# Edit by edit: a minibinder for (4S)-4-hydroxy-5-phosphonooxypentane-2,3-dione isomerase

The target is (4S)-4-hydroxy-5-phosphonooxypentane-2,3-dione isomerase.

Target sequence: MHVTLVEINVKEDKVEQFVEVFRANHQGSLLEPGNLRFDVLQDESIPTRFYIYEAYVDEAAVAAHKKTPHYLRCVEELEGLMTGPRKKTTFIGLMP

Starting binder sequence: GETQEELDREEEEDLDEALAMYETSRERHRGDPEPDEYMQVEIDYIRERKAVLAARRARVAAQ

A model of the two together, with the target as the first chain:
Amino acid sequence: MHVTLVEINVKEDKVEQFVEVFRANHQGSLLEPGNLRFDVLQDESIPTRFYIYEAYVDEAAVAAHKKTPHYLRCVEELEGLMTGPRKKTTFIGLMP
Amino acid sequence: GETQEELDREEEEDLDEALAMYETSRERHRGDPEPDEYMQVEIDYIRERKAVLAARRARVAAQ
Repeated sequence: MHVTLVEINVKEDKVEQFVEVFRANHQGSLLEPGNLRFDVLQDESIPTRFYIYEAYVDEAAVAAHKKTPHYLRCVEELEGLMTGPRKKTTFIGLMP
Repeated sequence: GETQEELDREEEEDLDEALAMYETSRERHRGDPEPDEYMQVEIDYIRERKAVLAARRARVAAQ
């Protein structure tokens, strides 16, 4: 199981747009046969800070996800919304 | 660097993989109107994009 947590910091005036961009990626990701989890989370104290909690059956499923139009569209649309690069941490799913 | 033709071939291969994924997902969700409608939108996008790439390839080959 391949597990990731992605921290994304969004420009103050782009929060609503970020949510819509990720609504589309979330919909597509949940329909991927290899996706196990795709949670879009907003920090309670910092409204511009988001976390994407993702899990896939294996690395091949992650590679397949990154080839989808819904993923590629999301990455392209994010370019103008973020204050800095995404921060990705990967995990072994011990008890998911 | 990669040529445009190499980039287009790689994109076409990736689109073929994505198409297979969406078709598999659509089959697994047969009878559920919301997932079916969503999958059709993405399948249509892929087919249209592949047609654009095929047309570009044909123009290059005719030069």

Every structure here is predicted, and every outcome rests on a computed score of the interface rather than a measurement.

## 1. p.Thr24Glu

What happens when Thr24, in the binder's first helix, becomes a longer, charged glutamate?

Result: The modelled interface improves over the start, and this variant becomes the incumbent, the design on which further edits are made. Both side chains rest against the target's Pro33. Glutamate gains no new partner, so the contacts leave its advantage unexplained.

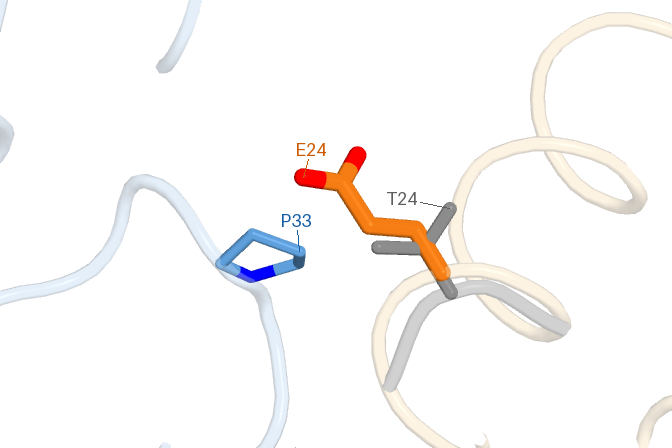
The p.Thr24Glu edit beside target Pro33, with the old side chain gray, the new one orange and the target blue. These views use one predicted model apiece and draw its polar contacts as dashes; some don't hold up in repeat predictions, and the text doesn't count them.

## 2. p.Ser25Ile

How does a nonpolar isoleucine fare in place of the binder's neighboring Ser25?

Result: It is superior by the score and is carried forward. Serine's hydrogen bond to the backbone of target Leu31 gives way to packing against target Leu31 and Pro33. Covering these nonpolar residues may repay the lost bond, although binder Pro35 and Met39 ease away from Leu31.

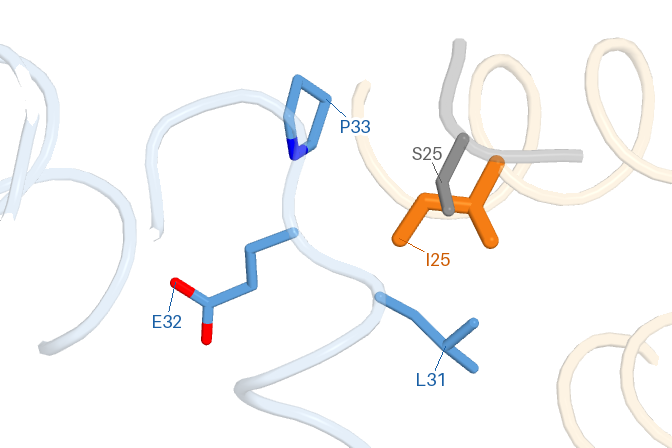
The p.Ser25Ile edit with target Leu31, Glu32 and Pro33.

## 3. p.Pro35Ala

What does alanine do in place of Pro35, early in the binder's second helix?

Result: The edit is predicted to diminish binding and is set aside. Proline only grazes target Leu31, whereas alanine settles against it. Closer contact does not explain the decline; losing proline's backbone rigidity might matter in this background.

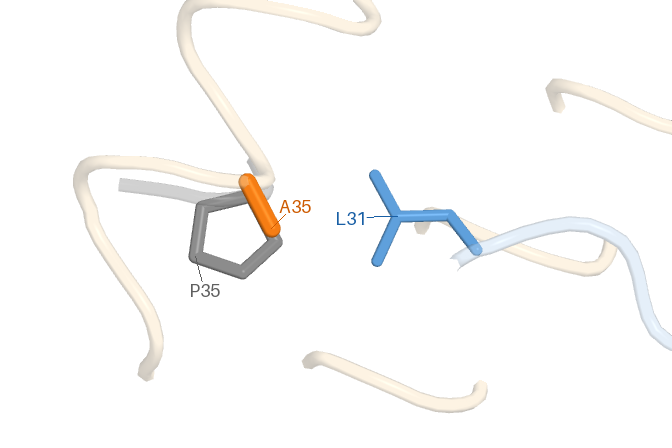
The p.Pro35Ala edit beside target Leu31.

## 4. p.Arg28Tyr

Can an aromatic tyrosine take over from Arg28 in the binder's first helix?

Result: The modelled interface deteriorates sharply, and the incumbent stays. Arginine lies against target Pro33, while the tyrosine variant cannot be placed reliably on the target. Aromatic rings often pair well with proline, but this site may need arginine's flexible reach or charge.

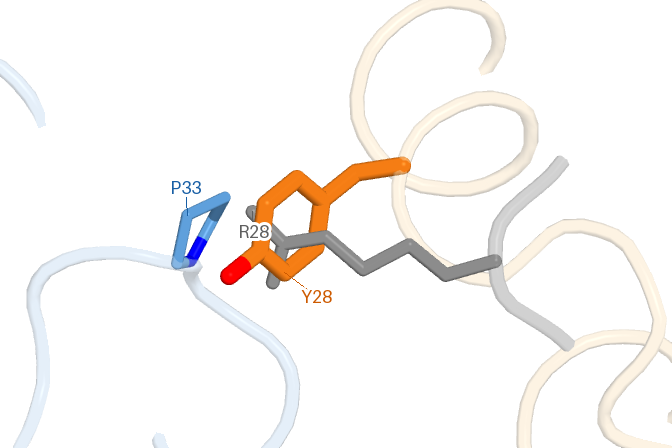
The p.Arg28Tyr edit beside target Pro33.

## 5. p.Tyr38Phe

Does removing the hydroxyl from Tyr38, in the binder's second helix, matter?

Result: The score is essentially level, so the edit is not kept. Either ring meets target Gln27, Gly28 and Leu31, suggesting that the hydroxyl adds little. Binder Pro35 regains its contact with Leu31 without evident benefit.

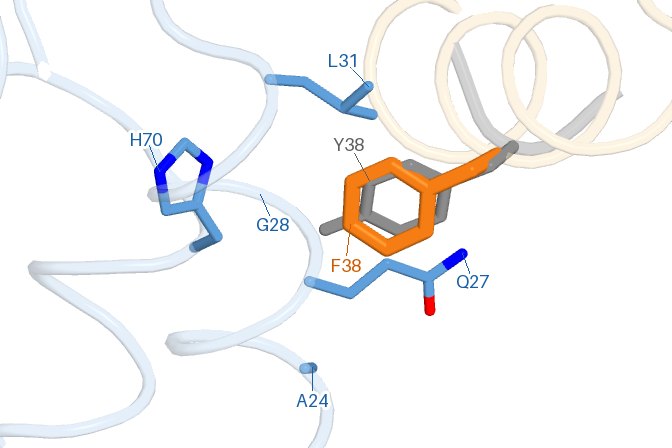
The p.Tyr38Phe edit with target Ala24, Gln27, Gly28, Leu31 and His70.

## 6. p.Pro35Ala/p.Tyr38Phe/p.Met39Ile

What if those two second-helix edits are combined with isoleucine in place of binder Met39?

Result: Together they are predicted to boost binding, and all three enter the incumbent. Binder Ala35 sits against target Leu31, and binder Phe38 extends the ring's contacts to target Ala24 and His70. Binder Ile39, like the methionine, only skims Leu31. The helix may seat better as a whole, but since p.Met39Ile is not tested alone, no single edit earns the credit.

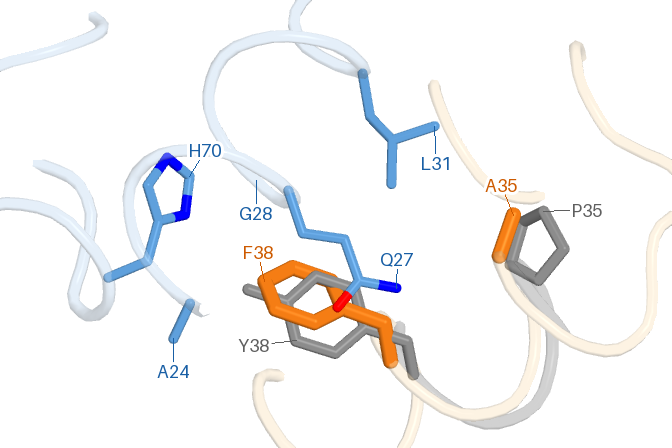
The p.Pro35Ala/p.Tyr38Phe edits with target Ala24, Gln27, Gly28, Leu31 and His70.

## 7. p.Ala18Met

What follows when Ala18, in the binder's first helix, grows into methionine?

Result: The variant is far inferior by the score and is dropped. Alanine makes only glancing contact with target Lys67, Thr68 and Pro69; with methionine, no dependable arrangement of the complex emerges. Light contact need not mean spare room, and the longer chain may crowd this stretch.

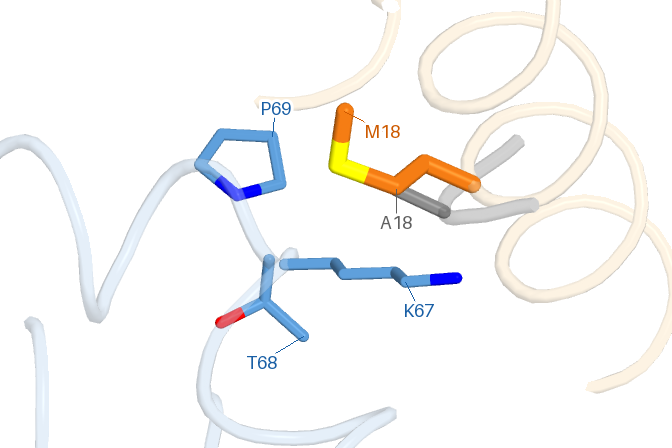
The p.Ala18Met edit with target Lys67, Thr68 and Pro69.

## 8. p.Ile25Val

How does the interface respond when binder Ile25 is shortened by one carbon to valine?

Result: The modelled interface deteriorates greatly, so isoleucine stays. Valine still reaches target Leu31 and Pro33, and binder Ile39 moves against Leu31. However, binder Met21, Glu24 and Ala35 lose their respective contacts with target Ala64, Pro33 and Leu31. The small edit may shift how the whole binder sits.

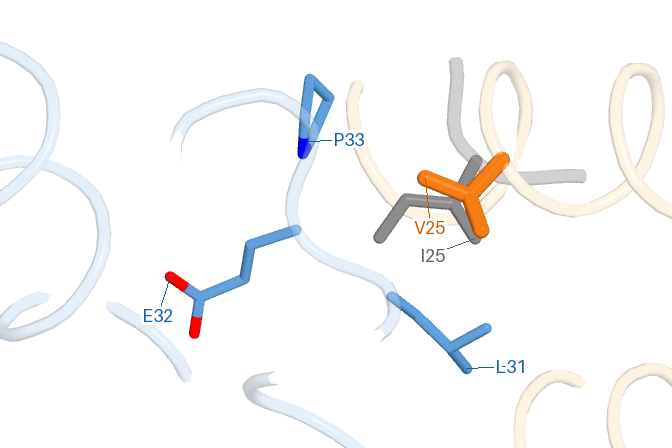
The p.Ile25Val edit with target Leu31, Glu32 and Pro33.

## 9. p.Val60Ala

Does trimming Val60 to alanine, late in the binder's second helix, make a difference?

Result: Predicted binding is about the same, and the incumbent holds. Neither side chain has a lasting contact with the target, which fits the neutral outcome.

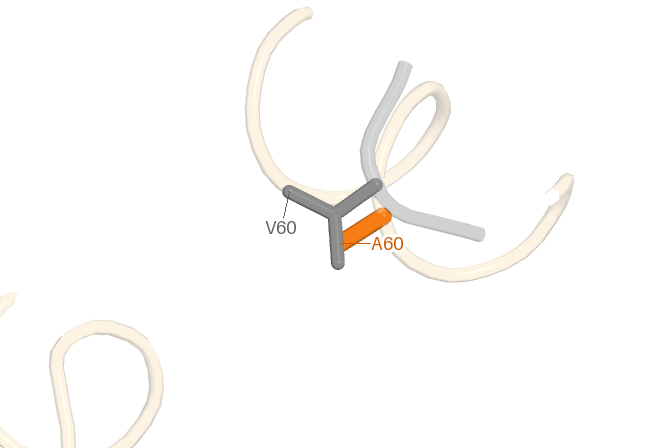
The p.Val60Ala edit, with no target residue near enough to draw.

## 10. p.Glu24Trp

What does tryptophan's broad ring bring to binder position 24?

Result: It is predicted to diminish binding severely and is not adopted. Glutamate leans on target Pro33, but with tryptophan the binder's placement becomes uncertain. Since threonine and glutamate are both accommodated, the ring may simply be too bulky.

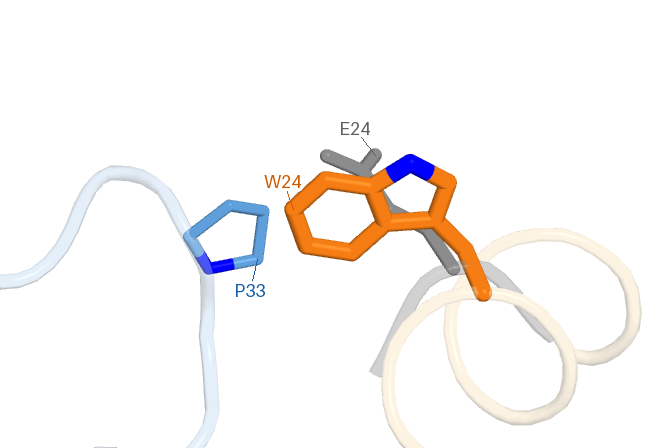
The p.Glu24Trp edit beside target Pro33.

## 11. p.Glu17Asp/p.Ile25Leu/p.Glu42Lys

How does the binder fare with a shorter acid at 17 and leucine at 25 in its first helix, plus lysine at 42 in its second?

Result: By the score, the combination is far inferior, and none of it is kept. In the incumbent, binder Glu17 and Glu42 form salt bridges with target Lys67 and Arg73, respectively, while binder Ile25 covers target Leu31 and Pro33. The variant has no trustworthy docked position. Lysine could repel Arg73, aspartate could fall short of Lys67, and leucine could fit differently, but their effects cannot be separated.

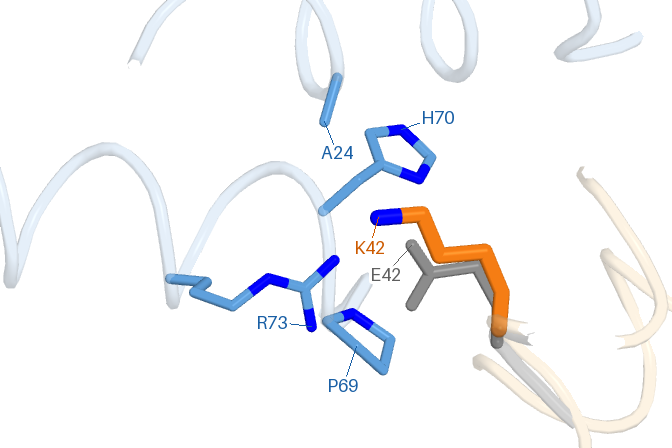
The p.Glu42Lys edit, overlaid on the earlier design's pose, with target Ala24, Pro69, His70 and Arg73.

## 12. p.Glu34Leu

What happens when Glu34, in the binder's second helix, becomes a nonpolar leucine?

Result: The modelled interface deteriorates markedly, and glutamate is retained. Both residues merely brush target Gln27, so the contacts do not account for the loss.

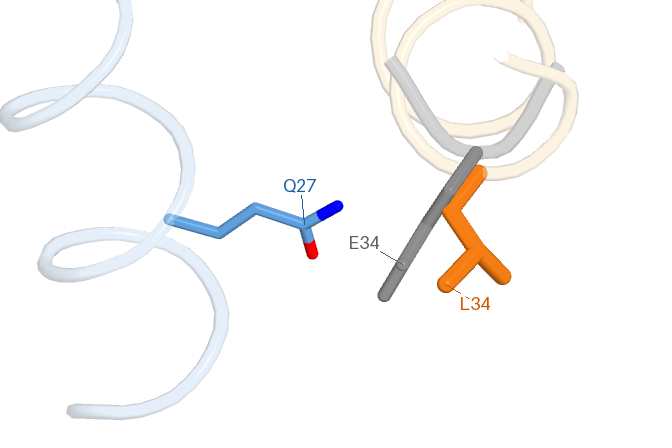
The p.Glu34Leu edit beside target Gln27.

## 13. p.Ile25His/p.Glu34Leu/p.Phe38Ile

Does that leucine behave differently alongside histidine at binder position 25 and isoleucine at 38?

Result: This set is predicted to diminish binding greatly, leaving the incumbent in place. The complex is too uncertain to show what replaces the contacts of binder Ile25 and Phe38 around target Leu31. The p.Glu34Leu edit is costly alone, so the harm from the other two, if any, is unknown.

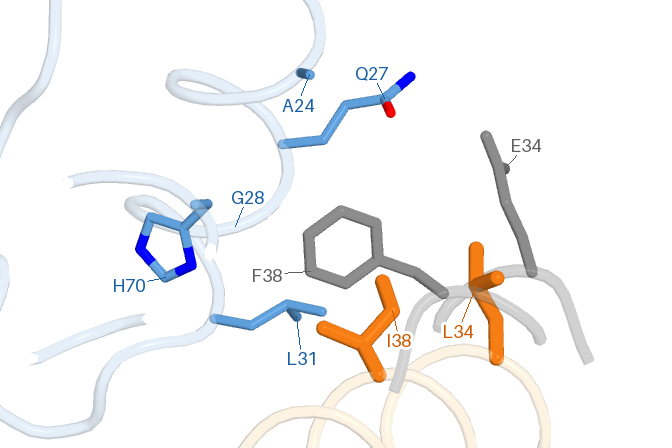
The p.Glu34Leu/p.Phe38Ile edits with target Ala24, Gln27, Gly28, Leu31 and His70.

## 14. p.Arg28Ala

How does a small, helix-favoring alanine serve in place of binder Arg28?

Result: The score rates it far inferior, and arginine remains. Alanine makes no sustained contact with the target, and binder Glu24 also parts from target Pro33. Together with the tyrosine variant, this suggests that arginine's long, flexible chain helps hold the helix against that loop.

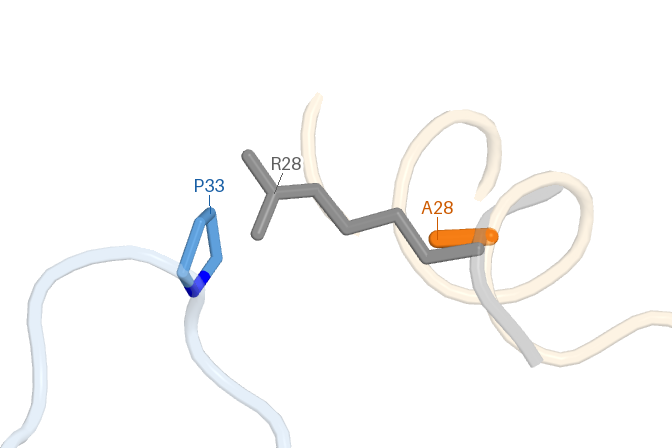
The p.Arg28Ala edit beside target Pro33.

## 15. p.Ala18Ile/p.Arg28Gln/p.Phe38Ile

What comes of placing isoleucines at binder positions 18 and 38, with glutamine at 28?

Result: The modelled interface deteriorates steeply, and the variant is discarded. No reliable binding geometry is predicted. Possible causes include crowding near target Lys67 to Pro69, losing arginine's contact with target Pro33, and removing the ring that spans target Leu31 and His70. This variant cannot distinguish among them.

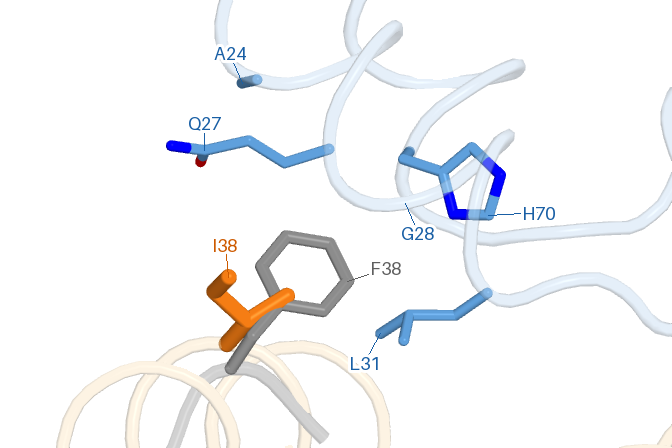
The p.Phe38Ile edit with target Ala24, Gln27, Gly28, Leu31 and His70.

## 16. p.Ile25Ser

What if binder position 25 now returns to serine?

Result: The reversal is predicted to boost binding and becomes the incumbent. Serine trades isoleucine's nonpolar contacts for the hydrogen bond to target Leu31's backbone. Binder Ile39 closes onto Leu31, while binder Met21 leaves target Ala64. The preference is opposite to that in variant 2, perhaps because the remodelled second helix now covers Leu31 well enough to make the hydrogen bond the better choice.

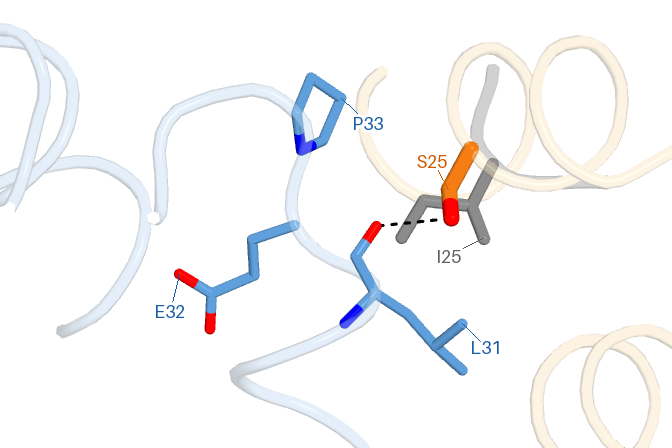
The p.Ile25Ser edit with target Leu31, Glu32 and Pro33.

## 17. p.His29Trp

How does tryptophan compare with His29 in the binder's first helix?

Result: The two are about even by the score, so histidine stays. Tryptophan preserves the contact with target Leu31 and adds a hydrogen bond to its backbone. An extra bond need not bring a net gain, possibly because the same groups could otherwise bond with water.

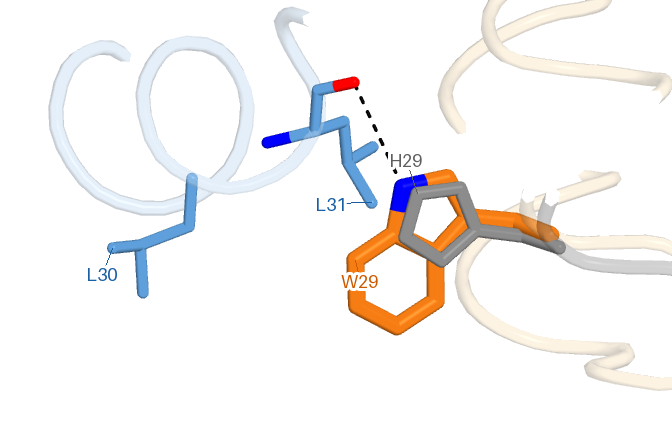
The p.His29Trp edit with target Leu30 and Leu31.

## What the predictions favor

The best design overall is variant 16, which carries p.Thr24Glu/p.Pro35Ala/p.Tyr38Phe/p.Met39Ile relative to the start. It is far superior to the start by the score, and its interface is confidently predicted.

Final binder sequence: GETQEELDREEEEDLDEALAMYEESRERHRGDPEADEFIQVEIDYIRERKAVLAARRARVAAQ

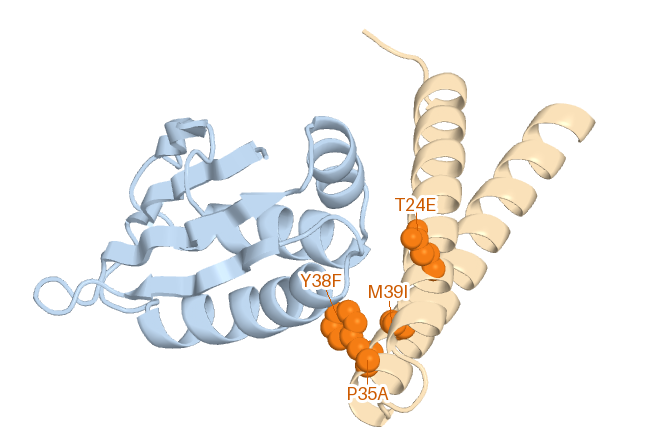
The final complex, with the target pale blue, the binder pale orange and side chains that differ from the start as orange spheres.

The predictions favor close coverage of target Leu31 and Pro33. Binder His29, Ala35, Phe38 and Ile39 surround Leu31, with the last three favored as a set and the aromatic ring also reaching target Gln27, Gly28 and His70. In that setting, binder position 25 prefers a serine that bonds to Leu31's backbone. Binder Met21, Glu24 and the long Arg28 lie against Pro33.

On the target's other patch, binder Tyr22, Tyr45 and Ile46 meet Pro69, and Tyr22 hydrogen-bonds to target His70. Acidic binder residues face the target's positive charges: Asp14 and Glu17 at Lys67, and Glu42 at Arg73. These roles rest on modelled contacts, as none of these positions is edited alone.

In the binder, the predictions argue against methionine at 18, tryptophan at 24, valine at 25, tyrosine or alanine at 28, and leucine at 34. Reversing the charge at 42 and removing the ring at 38 are suspect, though seen only in combinations. Above all, the predictions favor side chains that fit together around target Leu31, where the preferred residue at one position can change with its neighbors.